The target is a DUF2750 domain-containing protein from Acinetobacter, or possibly one domain of it: MKLTISDEDGFIAIVNNERYQTFVDEDWQFEQLIEHFKKQIQQQHLILWQTNEWGGGVWNIEVIQDVNLLEGQHQFKQLIQVSNQKLYLSNYTDLTMAAQFVDERIPSKDNQQLFVELANGLYQVTVSNLFEKDDADSVEEFDEDAIHFQICIEPYSGDLSVEQTATIHWFEEEI

The starting binder is a nanobody (VHH): EVQLVESGGGVVQPGGSLRLSCVASRITFGISEMAWYRQTPGNQRDWLATIFGRDRTKYADSVKGRFTVSRDNAKNTVYLQMNSLRPEDTALYYCRDRFGRYWGQGTLVTVSS

Here is the predicted structure of the unmutated complex.
Amino acid sequence: MKLTISDEDGFIAIVNNERYQTFVDEDWQFEQLIEHFKKQIQQQHLILWQTNEWGGGVWNIEVIQDVNLLEGQHQFKQLIQVSNQKLYLSNYTDLTMAAQFVDERIPSKDNQQLFVELANGLYQVTVSNLFEKDDADSVEEFDEDAIHFQICIEPYSGDLSVEQTATIHWFEEEI
Amino acid sequence: EVQLVESGGGVVQPGGSLRLSCVASRITFGISEMAWYRQTPGNQRDWLATIFGRDRTKYADSVKGRFTVSRDNAKNTVYLQMNSLRPEDTALYYCRDRFGRYWGQGTLVTVSS
């Protein structure tokens, strides 16, 4: 399954939209927003990673459920709950609009078709960055038709006592 | 580090118009999420408008229909077009960057007869 998402701020997310808790603060503070994201990650409502340091792009994402199809070595694993038979692919714009305004929700209209149908339960998601395998210094060689990330979604049947780290992956915080 | 410079403020009569600019440096892929605020002496900054990715916008009720936020990514510039200005729009106007960590120095708008 292939999904394409645009993002202008350099972040992609996977969201349980039913359980994701918004907060609304029209005078938002960056540190408070990051703390909110980490709380949602810890509660298994959100997976969030940085794509690049300079800003976004148009990202082609392959969603797989067979670990034997997983490629690359630049990857992370994280748990997420499914509670309304869907996980949504989202971006920083959707997350920040939903965090600031009471009438904004995930998914946005632009991203409302970017989902995977899954049985309800707990899943382990492996995100693999295939984009950085290519020489990023060669901007003219950026292949807009390539797969930039893989998302491997597997039912989680392991130890339920495993604590999940509240991490925004591949993002260095300078607070 | 990101630097933000506001300009375009000045003195204008009620009913007049101004266009404010916010020029950002040290951002290589253009401006994606930027916000405008204003502040009067002794008060907190008030949010006015935000421009998001794919040119989505949101406005505070007090300025909706009178103010328009826009951008020119080739110039790393965000604009606030202010029409039908009122004396209560007199304030120092600020822009704020995509992560909300940086503020500009502000540009003064005075609306008086």

The site on the target combines acidic loops, including Glu8, Asp9, Asp103 and Glu104, with aromatic and nonpolar residues such as Phe11, Trp28, Phe30, Tyr92, Met97 and Phe101. The nanobody meets it with all three CDR loops and part of its framework. Numbering is sequential along each chain, without an antibody scheme.

Every structure and binding effect here is computed rather than measured. Each mutant is built from and compared with the best design so far, called the parent sequence.

## Mutant 1: positions 32 and 54

Were the binder to take on Ser32Asn and Arg54Lys, the predicted result would be weaker binding. In CDR1, Ser32 hydrogen-bonds to target Asp9. In CDR2, Arg54 hydrogen-bonds to target Ser6 and forms a salt bridge with Asp110. Lysine keeps the charge but has fewer hydrogen-bond donors, which may matter, although the mutant cannot be docked reliably. The parent sequence stays.

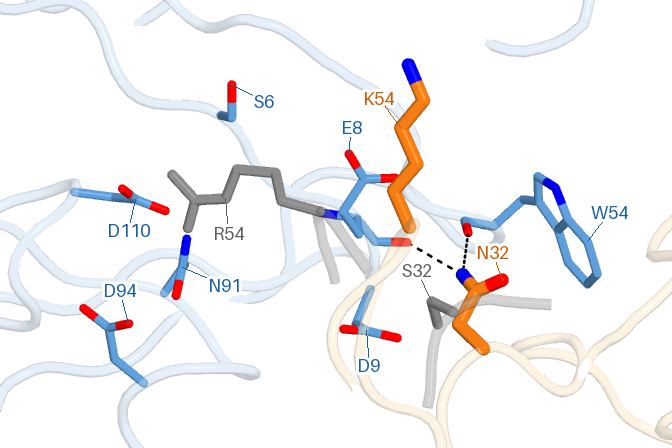
Ser32Asn and Arg54Lys near target Glu8, Asp9 and Asp110, with old side chains gray, new ones orange and target residues blue. These views use one predicted model apiece and draw its polar contacts as dashes; the description keeps to bonds found in a majority of the models.

## Mutant 2: positions 33 and 99

Here's the takeaway for Glu33Trp with Phe99Lys: predicted binding deteriorates sharply. Glu33 in CDR1 hydrogen-bonds to target Thr96, while Phe99 in CDR3 rests against target Phe11 and Phe30. No dependable complex emerges, but tryptophan's bulk or a charge among aromatic rings could each be costly. Both are dropped.

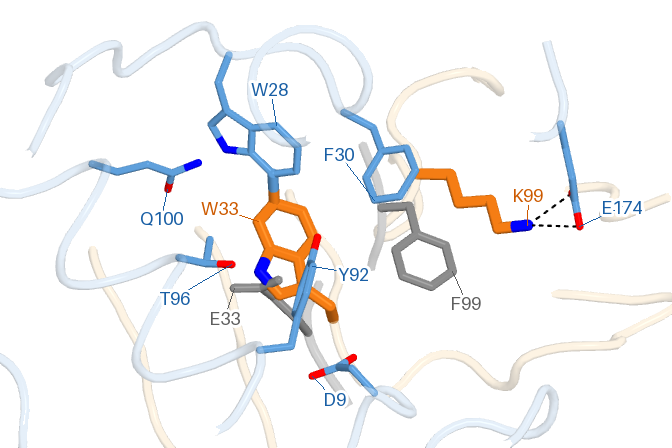
Glu33Trp and Phe99Lys near target Phe30, Tyr92 and Thr96.

## Mutant 3: positions 32, 99 and 101

Together, Ser32Asp, Phe99Tyr and Arg101Lys make predicted binding much weaker, with the binder's placement uncertain. Aspartate might be repelled by target Glu8 and Asp9, and tyrosine brings a hydroxyl to a nonpolar contact. Lysine lacks the flat guanidinium group of CDR3's Arg101, which lies against target Phe30. None is kept.

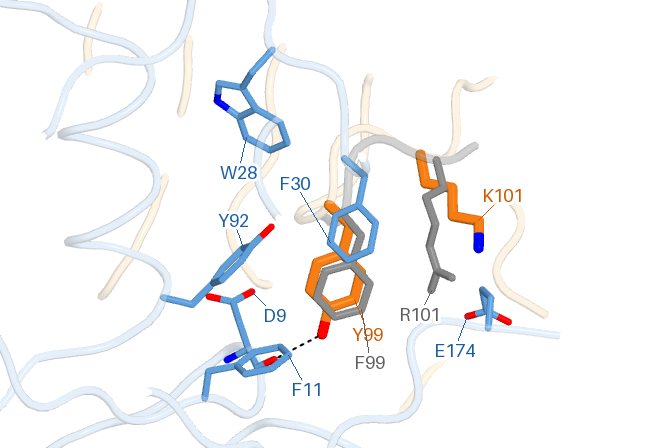
Phe99Tyr and Arg101Lys near target Phe11, Phe30 and Tyr92.

## Mutant 4: positions 56 and 96

In our computational screen, Arg56His with Arg96Ile is predicted to weaken binding greatly. Arg56 in CDR2 pairs with target Asp94 and Asp110. Arg96 in CDR3 lies along target Trp28 and hydrogen-bonds to its backbone, a bond isoleucine's side chain cannot make. Without a trustworthy structure, the loss cannot be apportioned. The parent sequence stands.

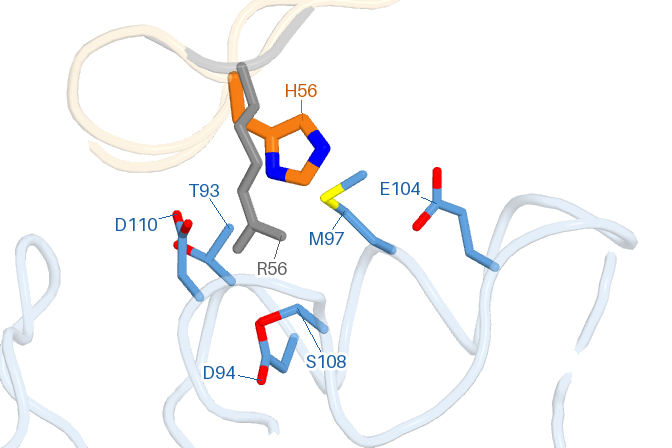
Arg56His near target Asp94, Met97 and Asp110.

## Mutant 5: positions 32 and 98

In this binder, Ser32Gly with Arg98Pro boosts predicted binding. Gly32 gives up the hydrogen bond to target Asp9 and only grazes that loop. In CDR3, Pro98 preserves arginine's contact with target Asp9 and its backbone bond to Tyr92. Binder Phe29 moves from target Trp54 to Gly56 and Gly57, and binder Phe99 gains contact with Asp9. The contacts offer no clear explanation, though altered loop shape might. This becomes the parent sequence.

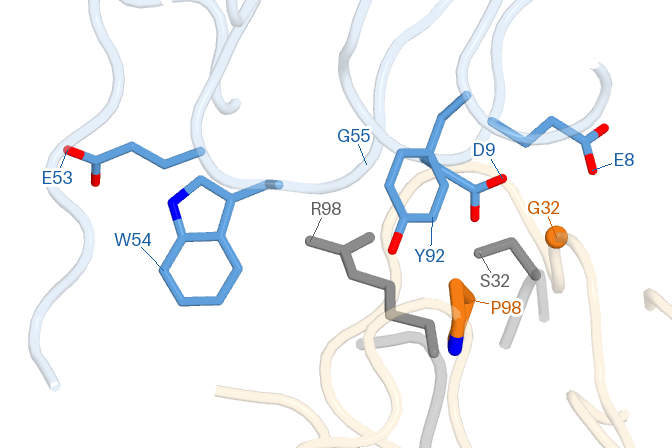
Arg98Pro and Ser32Gly near target Glu8, Asp9 and Tyr92.

## Mutant 6: positions 28 and 54

Were the binder to adopt Thr28Val and Arg54Ser, we would expect a large loss of binding, and the model finds no convincing arrangement. Thr28 in CDR1 only brushes target Trp54, and Arg54 now scarcely reaches target Asp110. Such light contacts explain little, though removing a positive charge facing an acidic surface may contribute. Neither is retained.

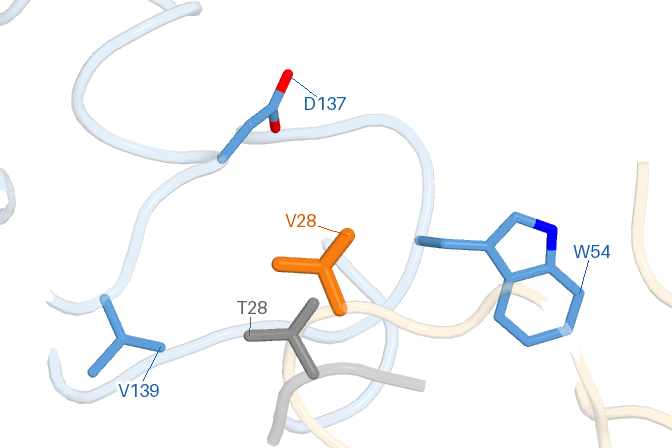
Thr28Val near target Trp54, Asp137 and Val139.

## Mutant 7: positions 28 and 100

The takeaway for Thr28Lys with Gly100Leu is that predicted binding falls steeply. Gly100 in CDR3 sits just within reach of target Trp28, so leucine might crowd the interface or strain the loop. The docking is too uncertain to separate this from lysine's effect near target Trp54. The parent sequence is unchanged.

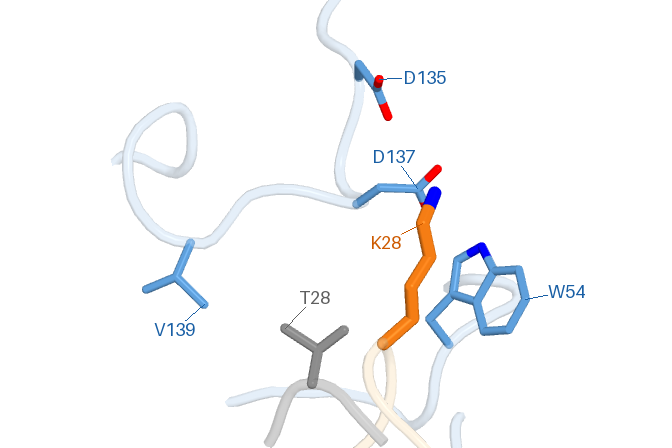
Thr28Lys, laid onto the parent sequence's pose, near target Trp54, Asp135 and Asp137.

## Mutant 8: positions 52 and 101

Phe52Trp with Arg101Met makes predicted binding weaker. In CDR2, Trp52 touches target Thr93 and Met97 as phenylalanine does, and Met101 still meets target Phe30. Binder Phe29, however, loses target Gly56 and Gly57. The larger ring finds no new partner and a positive charge disappears, but the cause remains unclear. Both are discarded.

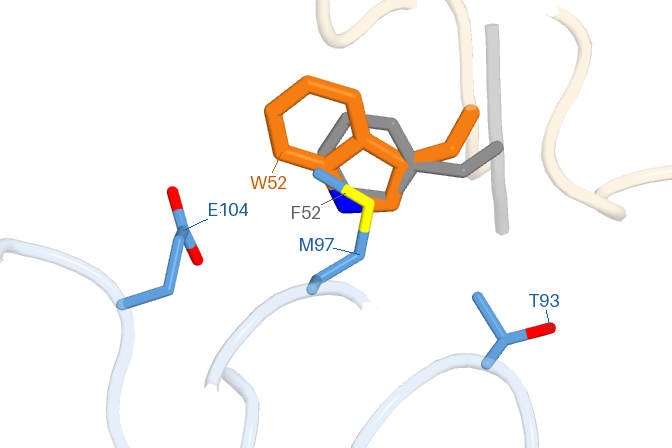
Phe52Trp near target Thr93, Met97 and Glu104.

## Mutant 9: positions 32 and 100

In our screen, Gly32Leu with Gly100Leu is predicted to weaken binding severely, leaving no credible complex. The glycines lie close to target Glu8 and Asp9, and to Trp28, respectively, perhaps with little room for leucine. Gly100Leu is shared with mutant 7, making it a suspect, though it is never tested alone. The glycines stay.

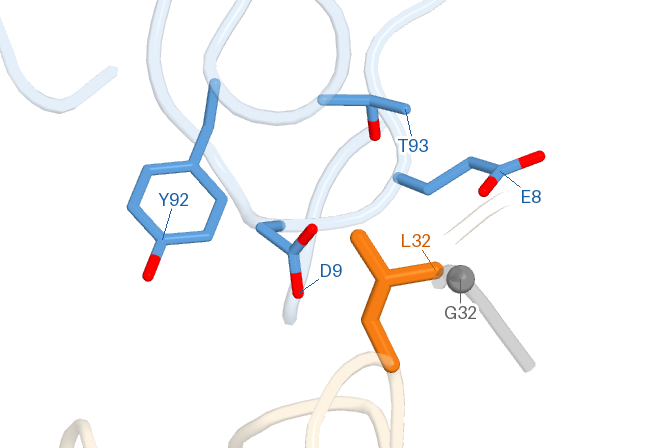
Gly32Leu near target Glu8, Asp9 and Tyr92.

## Mutant 10: positions 28 and 29

In this binder, Thr28Lys with Phe29Tyr raises predicted binding. Lysine's long chain lies against target Trp54, which threonine hardly reaches. Tyr29 keeps target Gly56 and Gly57 and adds Glu8. Broader CDR1 contact plausibly outweighs the lost packing between binder Arg96 and target Trp28. Lysine's presence here also strengthens the case against Leu100 in mutant 7. Both mutations enter the parent sequence.

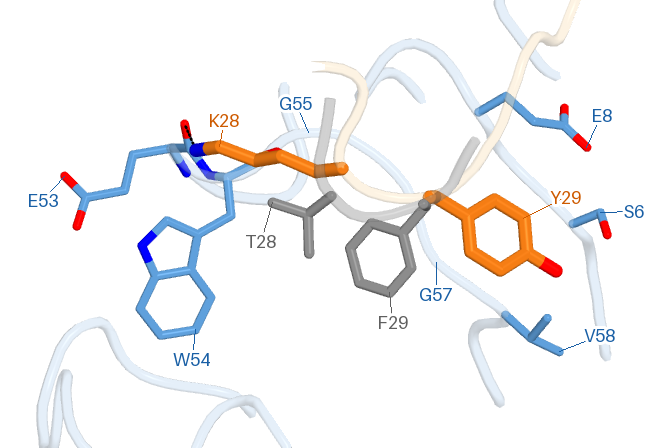
Phe29Tyr and Thr28Lys near target Glu8, Trp54 and Gly57.

## Mutant 11: positions 56, 58 and 99

Were the binder to take on Arg56Ile, Lys58Arg and Phe99Leu, the predicted result would be improved binding. Arg56 by now pairs with target Glu104 but also sits near the like-charged Lys109. Isoleucine trades both for nonpolar contact with target Met97. In CDR2, Arg58 preserves lysine's contact with target Phe101 and its salt bridges to Asp103 and Glu104. Leu99 keeps target Phe11, Phe30 and Tyr92, exchanging Asp9 for Phe171.

The whole binder shifts, drawing its Tyr29 off target Gly56 and Gly57 and bringing its Trp47 onto target Glu26. Better nonpolar matching may explain the gain, but the three mutations share the credit, and all go forward.

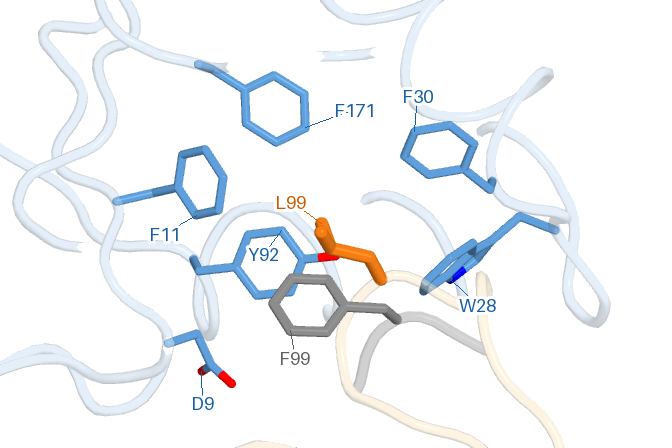
Phe99Leu near target Phe11, Phe30, Tyr92 and Phe171.

## Mutant 12: positions 32, 56 and 101

For Gly32His, Ile56Val and Arg101Lys, the takeaway is that predicted binding deteriorates greatly. His32 makes a backbone hydrogen bond to target Asp9, but binder Glu33 loses its own, and binder Pro98 loses its bond to target Tyr92. Val56 still reaches target Met97. Lys101 largely lets go of target Phe30 and lacks arginine's bond to the Glu172 backbone. These scattered losses probably add up, and the parent sequence stays.

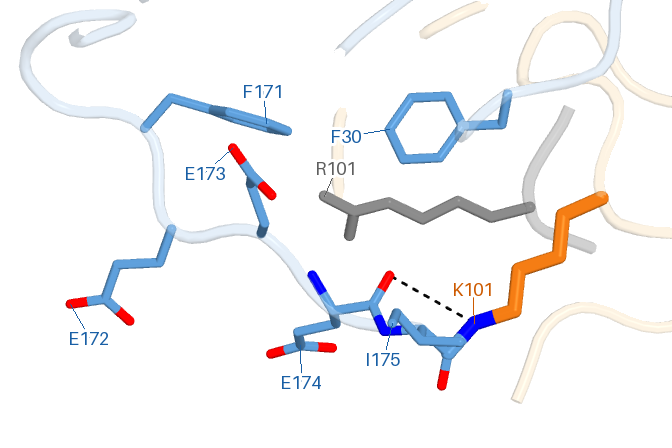
Arg101Lys near target Phe30, Glu172 and Glu174.

## Mutant 13: positions 54, 58 and 96

Arg54Ser, Arg58Lys and Arg96Met make expected binding far weaker, and no reliable binding mode appears. Arg54 bonds to target Glu8 through its backbone, which serine could in principle do, and earlier parent sequences carry Lys58. Suspicion therefore leans toward Met96, whose side chain cannot donate arginine's hydrogen bond to target Trp28, although losing Arg54's charge may also count. All three are dropped.

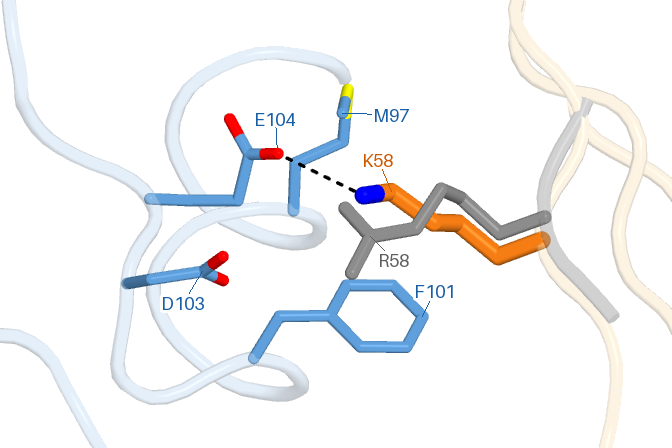
Arg58Lys near target Phe101, Asp103 and Glu104.

## Mutant 14: positions 96 and 98

Our screen predicts that Arg96Gln with Pro98Ile weakens binding substantially. Gln96 finds no lasting partner, whereas arginine both contacts and hydrogen-bonds to target Trp28. Ile98 touches target Tyr92 without proline's backbone bond, and binder Leu99 loses target Phe171. CDR3 appears to lose its anchoring, so the parent sequence stands.

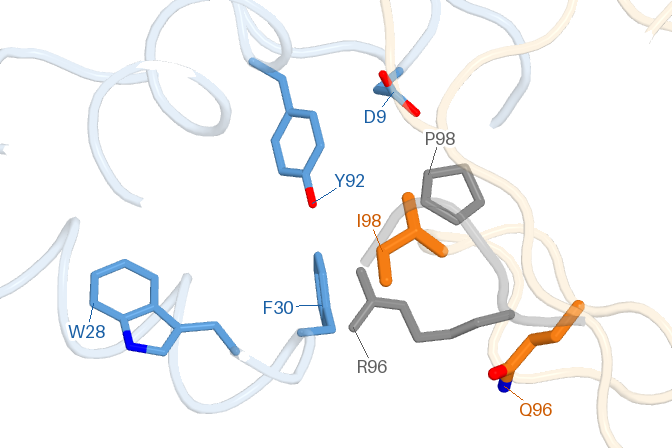
Pro98Ile and Arg96Gln near target Trp28, Phe30 and Tyr92.

## Mutant 15: position 98

In this binder, Pro98Arg boosts predicted binding. The restored arginine keeps the backbone bond to target Tyr92, lies against Asp9 and hydrogen-bonds to that residue's backbone. Binder Gly100 also gains a main-chain bond with target Phe30. This single mutation clearly owns the gain, probably through these added contacts. It hints that Ser32Gly drives the improvement in mutant 5, although the background differs. Arg98 joins the parent sequence.

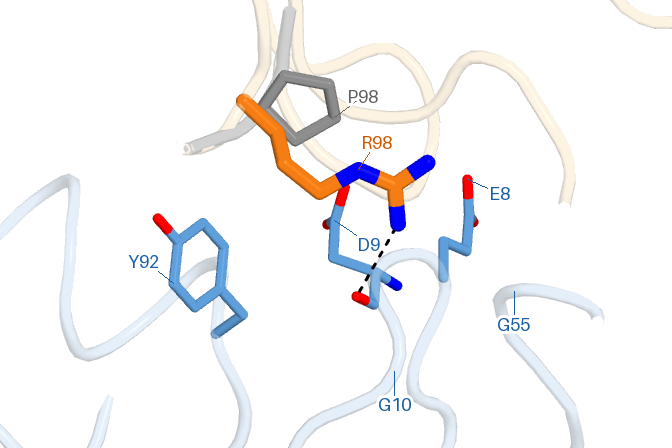
Pro98Arg near target Glu8, Asp9 and Tyr92.

## Mutant 16: positions 29 and 54

Were the binder to adopt Tyr29Asn and Arg54Tyr, predicted binding would be about the same. Asn29 surrenders tyrosine's main-chain bond to target Glu53 and most of its contact with Glu53 and Trp54. Tyr54 keeps the backbone bond to target Glu8, adding packing there and hydrogen bonds to the Ser6 and Asp7 backbone. Binder Arg98 loses its bond to target Asp9. Gains and losses seem to cancel, and the parent sequence stays.

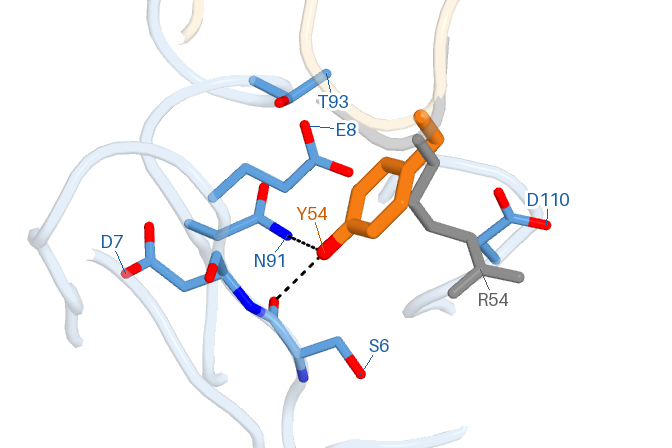
Arg54Tyr near target Ser6, Asp7 and Glu8.

## Mutant 17: positions 99 and 100

The takeaway for Leu99Ser with Gly100Thr is a steep decline in predicted binding. Small, polar Ser99 retains target Tyr92 but abandons Phe11, Phe30 and Phe171. Thr100 loses glycine's main-chain bond to target Phe30. A new salt bridge from binder Arg101 to target Glu31 apparently cannot compensate. Neither mutation is kept.

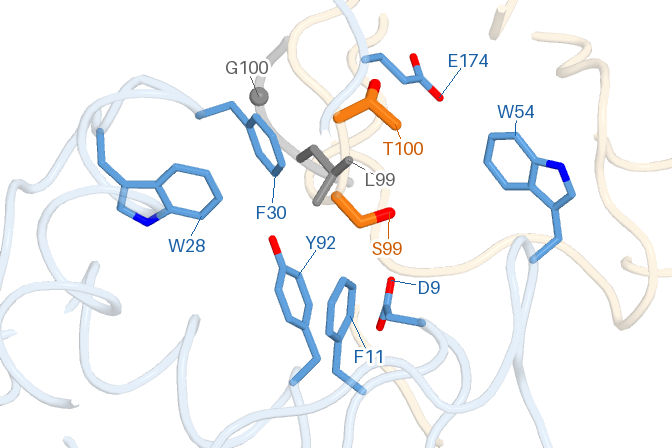
Leu99Ser and Gly100Thr near target Phe11, Phe30 and Tyr92.

## What the target wants

The best design overall is mutant 15: EVQLVESGGGVVQPGGSLRLSCVASRIKYGIGEMAWYRQTPGNQRDWLATIFGRDITRYADSVKGRFTVSRDNAKNTVYLQMNSLRPEDTALYYCRDRLGRYWGQGTLVTVSS

It carries Thr28Lys, Phe29Tyr, Ser32Gly, Arg56Ile, Lys58Arg and Phe99Leu. It is predicted to bind far better than the starting nanobody, with a confidently modelled interface.

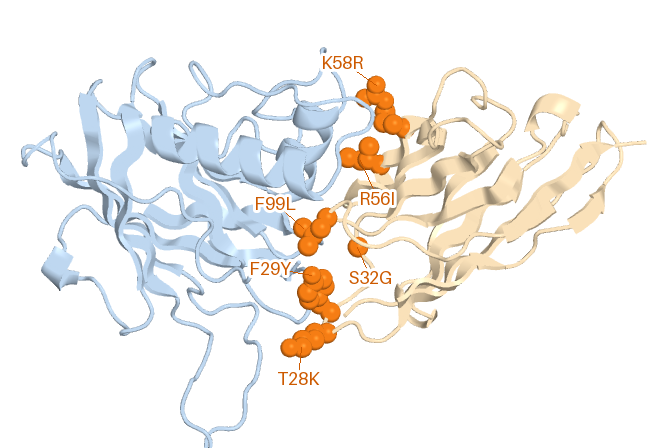
The final complex, with the target pale blue, the binder pale orange and side chains that differ from the start as orange spheres.

The predictions favor a CDR3 with a nonpolar residue at 99, such as leucine, set against target Phe11, Phe30, Tyr92 and Phe171. Around it they favor Arg96 on target Trp28, Arg98 on Asp9, and both Gly100 and Arg101 on Phe30.

In CDR2, the favored arrangement covers target Met97 and Phe101 with Phe52 and Ile56, assisted by framework Trp47, while Arg58 pairs with target Glu104. Position 54 bonds to target Glu8 through its backbone and may accept tyrosine as well as arginine. In CDR1, the models favor Lys28 pairing with target Glu53, aromatic Tyr29 against Trp54, a minimal residue at 32, and Glu33 bonded to Thr96.

The predictions argue against side chains larger than serine at 32, any side chain at 100, polar residues at 99, serine at 54, and replacing Arg96 or Arg101. Each of these warnings comes from combined mutations, so treat it as a tendency rather than an isolated effect.